The surface this nanobody covers is built mostly from loops, and it is a mixed one. Oily side chains (P22, M65, L66, M68 and L117) sit beside the aromatic ring of Y86, with charge close by in K84, R87 and D118. It belongs to the LRAT domain-containing protein from an unclassified Mesorhizobium. Nobody has measured binding here: both the structures and the effects described below were computed by a structure prediction model.

The target's sequence: MENPDREQAVKWLPVDDLPHNPCHVWRVRTDSDFEAVVEGRFVDDDRTLQIQFFGLERISATNDMLGMGMSVKDPSAVPMLDDKAYRWPTLRIENSEWLQSYNSLFGNCSHFVLLSLDCTVEVIARRASAVWLEAETPGKA

The starting nanobody's sequence: EVQLVESGGGLVQAGGSLRLSCVASGITVEDRILAWYRQPPGNERDWVATIFRDYLKYADSVKGRFTVSRDNAKNTLYLQMNSLEPEDTATYYCWDYGTGIWGQGTLVTVSS

Folding the sequences together gives this model.
Amino acid sequence: MENPDREQAVKWLPVDDLPHNPCHVWRVRTDSDFEAVVEGRFVDDDRTLQIQFFGLERISATNDMLGMGMSVKDPSAVPMLDDKAYRWPTLRIENSEWLQSYNSLFGNCSHFVLLSLDCTVEVIARRASAVWLEAETPGKA
Amino acid sequence: EVQLVESGGGLVQAGGSLRLSCVASGITVEDRILAWYRQPPGNERDWVATIFRDYLKYADSVKGRFTVSRDNAKNTLYLQMNSLEPEDTATYYCWDYGTGIWGQGTLVTVSS
Repeated sequence: MENPDREQAVKWLPVDDLPHNPCHVWRVRTDSDFEAVVEGRFVDDDRTLQIQFFGLERISATNDMLGMGMSVKDPSAVPMLDDKAYRWPTLRIENSEWLQSYNSLFGNCSHFVLLSLDCTVEVIARRASAVWLEAETPGKA
Repeated sequence: EVQLVESGGGLVQAGGSLRLSCVASGITVEDRILAWYRQPPGNERDWVATIFRDYLKYADSVKGRFTVSRDNAKNTLYLQMNSLEPEDTATYYCWDYGTGIWGQGTLVTVSS
């Protein structure tokens, strides 16, 4: 039976069409003015997904294999990418315990989770925007 | 139902080699994120390697010595272990990321 007040991961679509493959890695760079840029490389895709977070309050990056260290501990509740049991790589956390654990500076923040084969990035921020960078961007999936 | 069955473990002298197998049923190894873990005696499970299609990643302690591969026709994942050291002694497990299911494990003992 579903508990609607429980912390839950839900799908987040920062862009309209995510690849049908897992994200290989997320890389984090923080800028001044309460912003962070997080860039993802997907398996078998030469493009880089660049996500910019605004109104940044918290960010955590964990050297974590396959999302096992994410704050949501029930893996059966994490949305899947297709029927192949690939977890959805860009999540929003409803009823976030992390967000609720402190007095938000900006208000109206969301808790985002970015899963990959190499790490998990968690972000509390007011909003995010994302673009694909061209395939000529360095790096491999 | 998903099952993972490891085999190929045994006793080997330091410097030797072994190849472990993980036969899968209920999933197709080509389409899954699969990993090898190991549990040394009296210790916690440690990640060894991950494979998904052409993506491969290895723990620093095994890079250059261990190689993960798969045979899609046999639905089998392999771990080739070369230049074995006593520190590699462990029960080795195959793991499917999507279901969280572990195999039963296969014991590798590396003697001095």

Residues are numbered straight along each chain, not by an antibody scheme. In the starting model, CDR1 places I33 on the oily patch, CDR2 adds F52 and Y55, and CDR3 adds W95 and Y97. The binder's K57 pairs with the target's D118. Each mutant below was built on the best design so far, the baseline, and its mutations were carried forward only if it was predicted to bind better.

The first mutant combined I33V in CDR1 with F52L in CDR2. I33 packed against the target's P22, L66, Y86 and L117, while F52 covered P22, V43 and Y86. The likely effect of I33V and F52L is that binding gets stronger, by a plain margin in the prediction, so both became part of the baseline. V33 kept only Y86 and L117, but L52 held all three of its predecessor's contacts. The binder's R53 also gained a hydrogen bond to Y86, which may have helped.

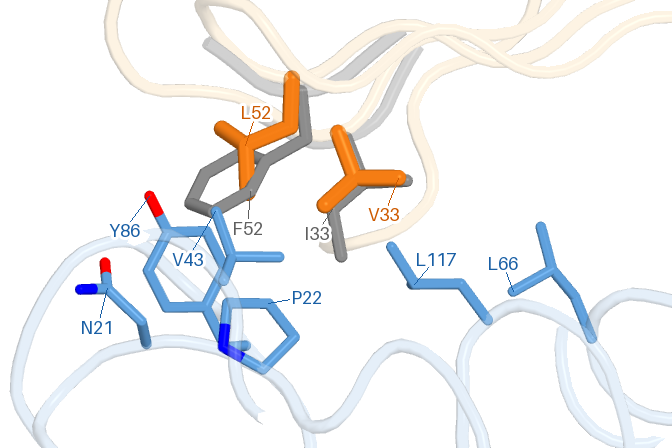
I33V and F52L, with the old side chains in gray, the new ones in orange and the target's N21, P22, V43, L66, Y86 and L117 in blue. Only one of the repeated predictions is pictured each time, with dashes for its possible hydrogen bonds; the discussion ignores those that don't recur across predictions.

Next, L52I was paired with Y97H in CDR3. L52 lay on P22, V43 and Y86. Y97 packed against L66, R87 and L117, and its backbone hydrogen-bonded to R87. The binder is changed by L52I and Y97H, and what follows for binding is a large predicted impairment. The model could not place either new side chain reliably, so no contacts explain the drop. Histidine is more polar than tyrosine, which may suit the oily part of this site less well.

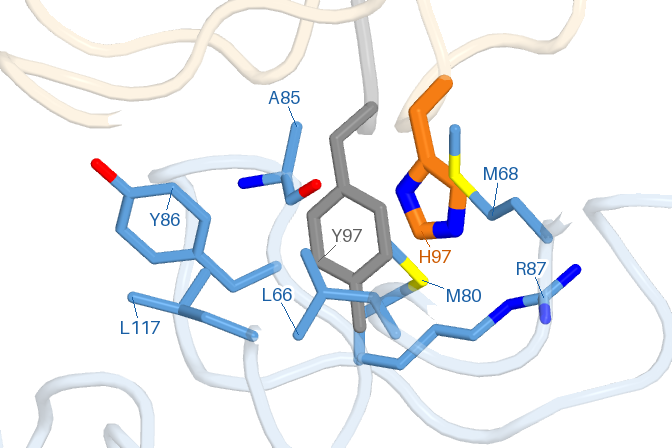
Y97H beside the target's L66, M68, M80, A85, Y86, R87 and L117.

L52F then came with R53G, both in CDR2. L52 had the contacts just described. R53 hydrogen-bonded to N21 and Y86 and formed a salt bridge with the target's D44, though it also sat near the like-charged K84. I'd call L52F plus R53G a loser for binding the target, by a plain predicted margin. F52 actually gained a contact with N21, but G53 touched nothing steadily. Glycine has no side chain to replace arginine's charge, a plausible reason for the loss.

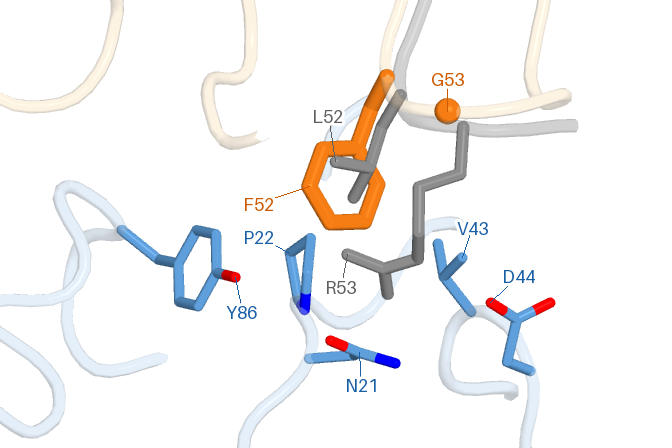
L52F and R53G near the target's N21, P22, V43, D44 and Y86.

The next mutant joined R32S in CDR1 to R53L. R32 only grazed K84 and A85, whereas R53 held the polar and charged contacts listed above. The likely effect of R32S and R53L is that binding gets much weaker, according to the model. Neither replacement had a dependable position. Leucine cannot pair with D44 as arginine does, which may account for part of the result.

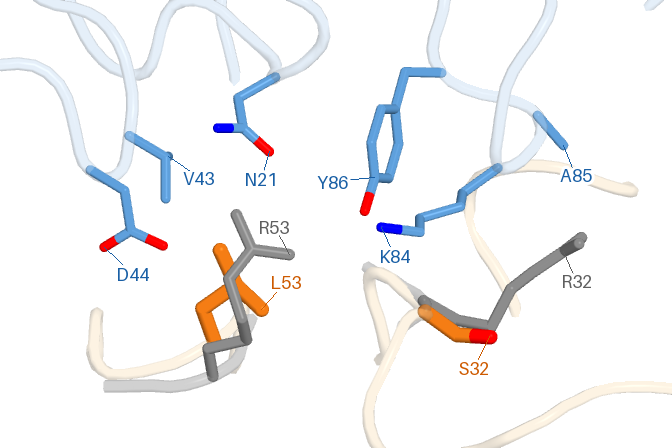
R53L and R32S, with the variant laid onto the earlier design's pose, near the target's N21, V43, D44, K84, A85 and Y86.

D31L in CDR1 was tested with T99I in CDR3. D31 packed against K84 and used its backbone to hydrogen-bond to Y86; T99 had no steady contact. The binder is changed by D31L and T99I, and what follows for binding is a severe impairment, again as predicted. The new side chains were not placed with confidence. Losing a negative charge beside the target's positive K84 is one possible cause.

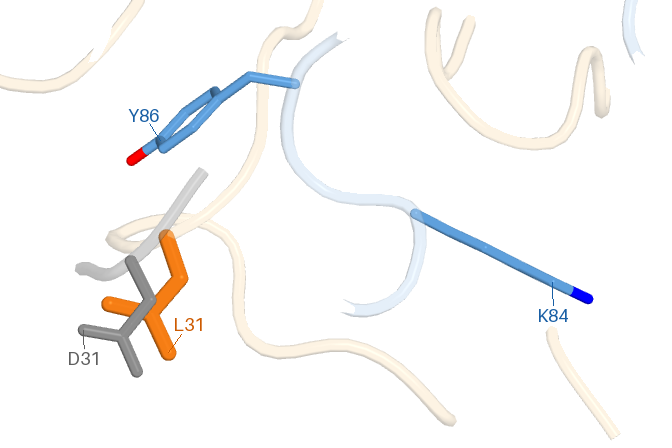
D31L beside the target's K84 and Y86.

D31S followed, together with T50I in CDR2. D31 had the same contacts as before, and T50 had none that were steady. I'd call D31S with T50I a loser for binding the target, and the predicted loss was large. Here too the model gave no reliable placement for the new residues. Serine, like leucine, lacks aspartate's charge, but T50I changed at the same time and may share the blame.

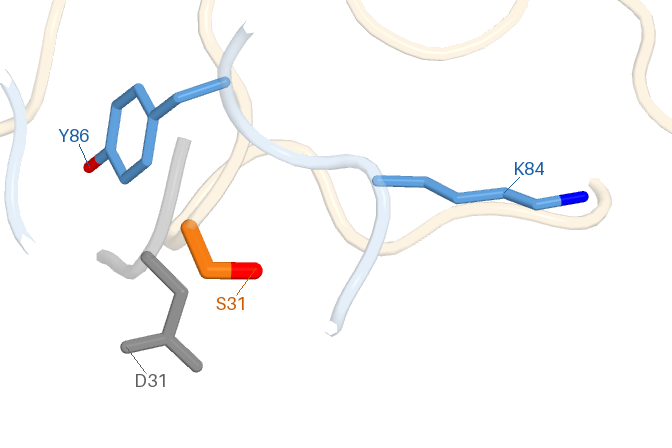
D31S beside the target's K84 and Y86.

R53V was then combined with G98W in CDR3. R53 still bonded to N21, Y86 and D44, while G98 lightly brushed M80, A85 and R87. The likely effect of R53V and G98W is that binding gets far weaker in the model's estimate. Neither new side chain settled into a trustworthy pose. Tryptophan is far larger than glycine, so crowding is possible, as is the loss of arginine's charge.

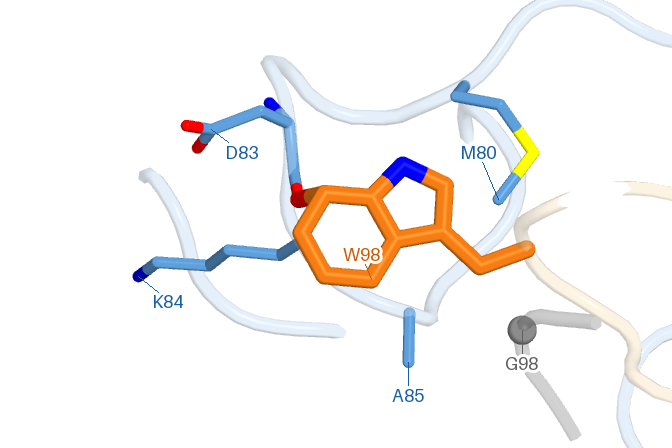
G98W near the target's M80, D83, K84 and A85.

T50G was paired with Y97L. T50 had no steady contact, and Y97 lay on L66, R87 and L117 with its backbone bonded to R87. The binder is changed by T50G and Y97L, and what follows for binding is a plain predicted enhancement; both mutations joined the baseline. The pose shifted. L97 now packed against Y86 and R87, G50 came close to M65 and M68, and V33 and A35 both reached M68. D31 lost its contacts with K84 and Y86. The closer approach to M68 offers a likely, oily reason for the gain.

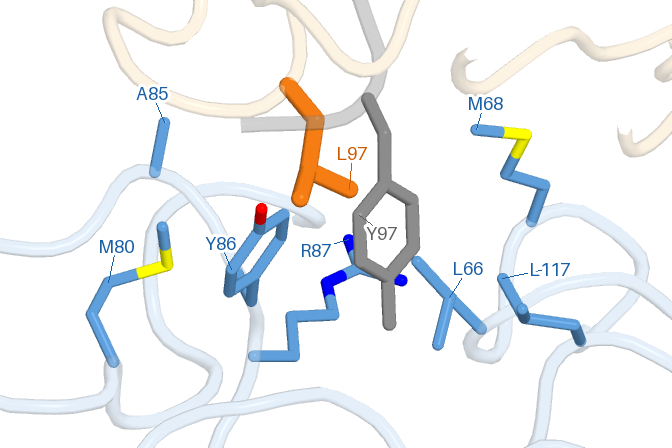
Y97L among the target's L66, M68, M80, A85, Y86, R87 and L117.

Y55E and K57E came next, both in CDR2. Y55 packed against H24, V43 and L117. K57 was busier, touching M65, hydrogen-bonding to N63 and forming a salt bridge with D118. I'd call Y55E plus K57E a loser for binding the target, with a large predicted drop. E55 merely grazed M65, and E57 put a negative charge near the negative D118. That repulsion, replacing an attraction, is a likely cause.

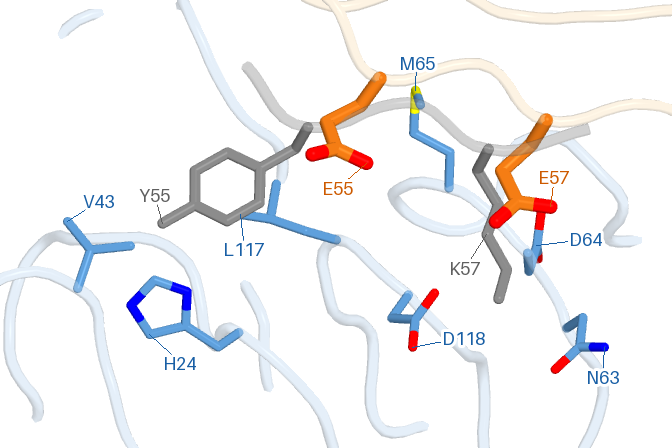
K57E and Y55E near the target's H24, V43, N63, D64, M65, L117 and D118.

The following mutant carried V33T and G50A. V33 covered L66, M68 and Y86, while G50 sat lightly near M65 and M68. The likely effect of V33T and G50A is that binding gets neither stronger nor weaker, as modelled, and the baseline stood. T33 packed against M68 and A85 and hydrogen-bonded to A85's backbone, while A50 packed more fully on both methionines. The new polar contact may have been offset by the oily ones lost at L66 and Y86.

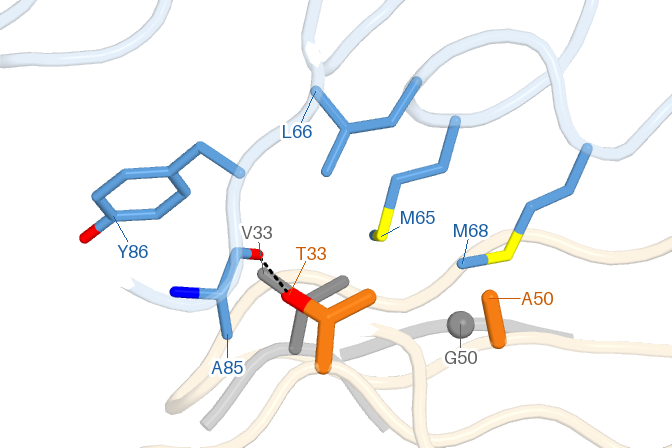
V33T and G50A near the target's M65, L66, M68, A85 and Y86.

A35S in CDR1 was joined by R53S. A35 packed against M68, and R53 kept its salt bridge with D44. The binder is changed by A35S and R53S, and what follows for binding is a plain impairment in the prediction. S35 had only a faint contact with M68, and S53 had no steady one. A polar group against an oily methionine and a lost charge pair could each have contributed.

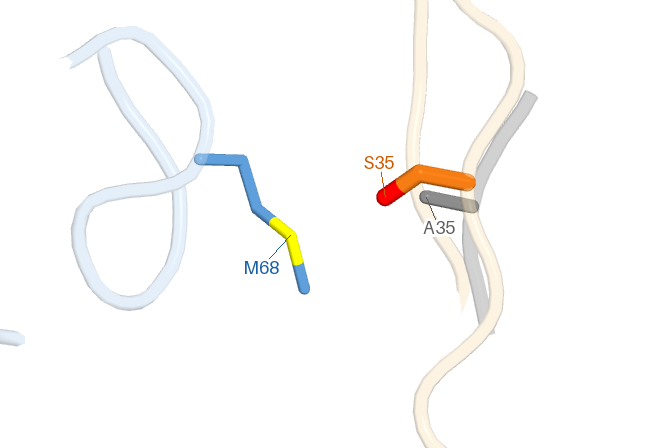
A35S beside the target's M68.

V33A was tested with Y55S. V33 lay on L66, M68 and Y86, and Y55 on H24, V43 and L117. I'd call V33A plus Y55S a winner for binding the target, by a plain predicted margin, and both entered the baseline. Yet A33 and S55 touched less than the residues they replaced. Elsewhere, the binder's D46 formed a salt bridge with K73, which may have compensated, although Y58 and D60 lost their hydrogen bonds to N63.

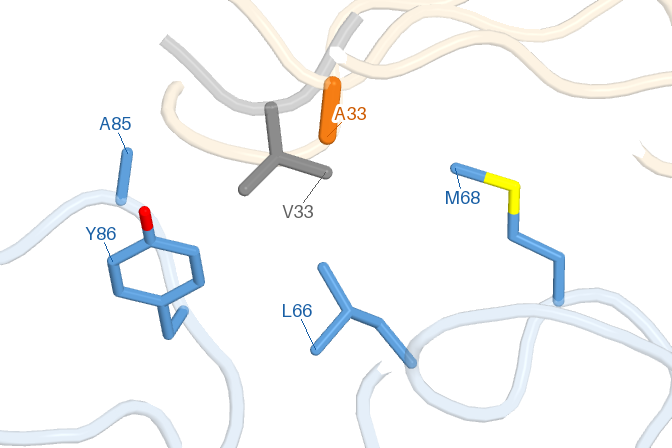
V33A near the target's L66, M68, A85 and Y86.

G50T and L52Y followed in CDR2. G50 made light contact with M65 and M68, and L52 now packed against M65. The likely effect of G50T and L52Y is that binding gets much weaker, the model suggests. T50 packed on both methionines, and Y52 packed against L117 and Y86, with a hydrogen bond to the latter. These gains came with the loss of the D46 salt bridge to K73, so the bulkier side chains may have disturbed contacts elsewhere.

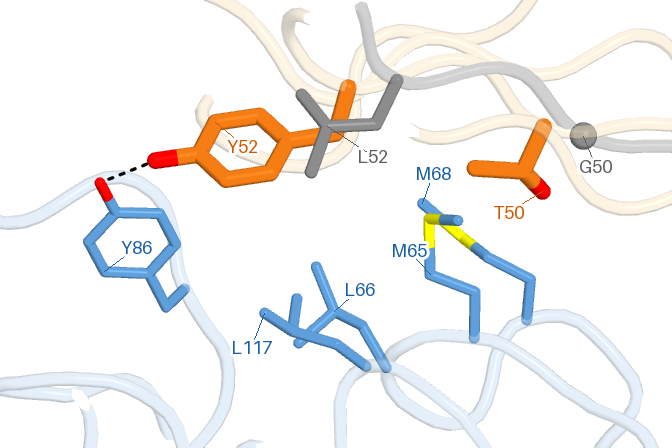
L52Y and G50T near the target's M65, L66, M68, Y86 and L117.

L52Y appeared again, this time with R53F. L52 packed against M65, and R53 no longer had a steady contact. The binder is changed by L52Y and R53F, and what follows for binding is another large predicted impairment. Y52 kept M65 and added L117 and Y86, while F53 found no steady partner. The D46 pairing with K73 was lost once more, perhaps part of the cost of fitting a larger residue at 52.

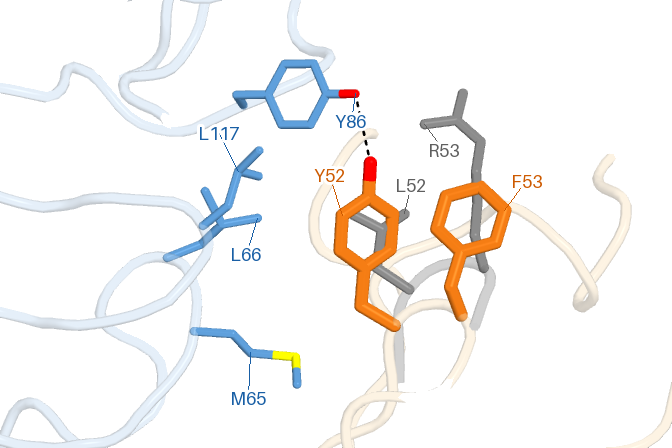
L52Y and R53F near the target's M65, L66, Y86 and L117.

R53W was combined with S55I. R53 had no steady contact, and S55 barely met M65. I'd call R53W plus S55I neutral for binding the target, on the model's estimate, so the baseline was unchanged. W53 packed against P22, V43 and Y86, and I55 against M65. The D46 salt bridge disappeared and K57 lost some packing, which may have cancelled the added oily contact.

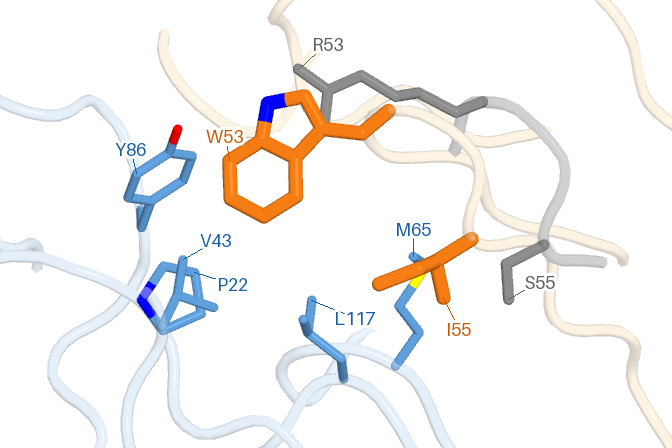
R53W and S55I near the target's P22, V43, M65, Y86 and L117.

L52F was then paired with W95E in CDR3. L52 packed against M65, and W95 against M68 and P75. The likely effect of L52F and W95E is that binding gets weaker, plainly so in the prediction. F52 reached L66, Y86 and L117, but E95 only skimmed P75 and R87. Swapping a large aromatic for a charged residue beside M68 and P75 is a likely reason.

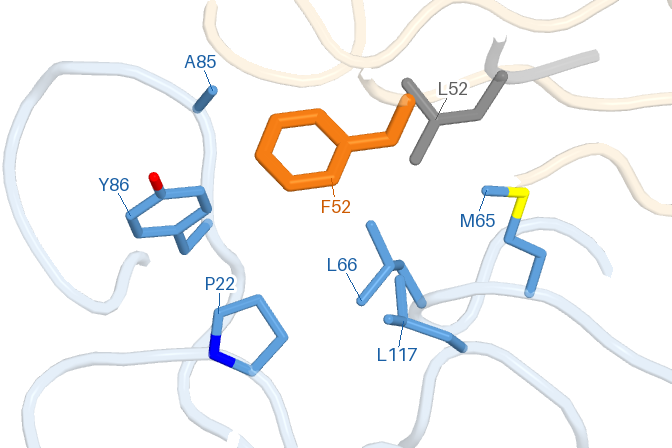
L52F near the target's P22, M65, L66, A85, Y86 and L117.

The best design overall was therefore the mutant that introduced V33A and Y55S. Relative to the start it carries I33A, T50G, F52L, Y55S and Y97L, and its predicted binding is far better, though the modelled interface earns only moderate confidence.

The final design's sequence: EVQLVESGGGLVQAGGSLRLSCVASGITVEDRALAWYRQPPGNERDWVAGILRDSLKYADSVKGRFTVSRDNAKNTLYLQMNSLEPEDTATYYCWDLGTGIWGQGTLVTVSS

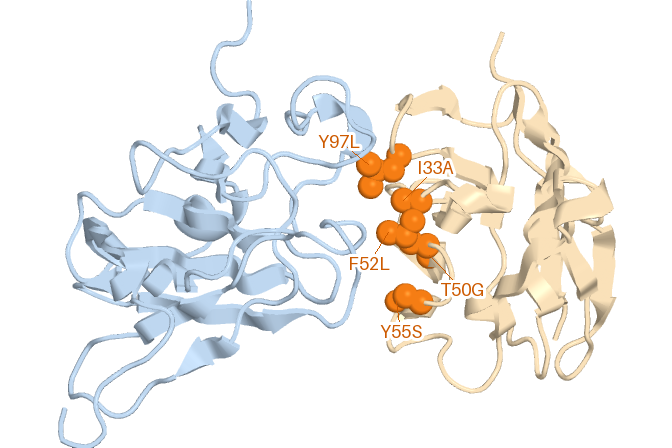
The whole final complex, with the target in pale blue, the binder in pale orange and the side chains that differ from the start as orange spheres.

What the predictions favor for this target is a compact, oily center with charge placed at its edges. W95 and L97 carry much of the CDR3 contact: W95 covers M68 and P75, and L97 covers L66, M80, Y86 and R87. Both call for oily side chains, and the mutants with glutamate at 95 or histidine at 97 fared worse. Position 52 favors leucine, since isoleucine, phenylalanine and tyrosine all appeared in weaker mutants, though always beside a second mutation. Small residues suit 33, 35 and 50: alanine at 33 and 35, and glycine at 50, where alanine looked about as good.

Around that center, K57 should stay positive to pair with D118, and D46 can pair with K73, although one mutant without that pairing was predicted to do equally well. Position 55 tolerates serine or isoleucine, while glutamate there failed alongside K57E. D31 and R53 are less certain. Replacing them often coincided with losses, yet neither makes a steady contact in the final model, and tryptophan at 53 appeared in a neutral mutant. The main things to avoid are negative charge near D118, polar or charged replacements against M68 and P75, and extra bulk at 52. Because nearly every lesson rests on paired mutations, each is best retested one change at a time.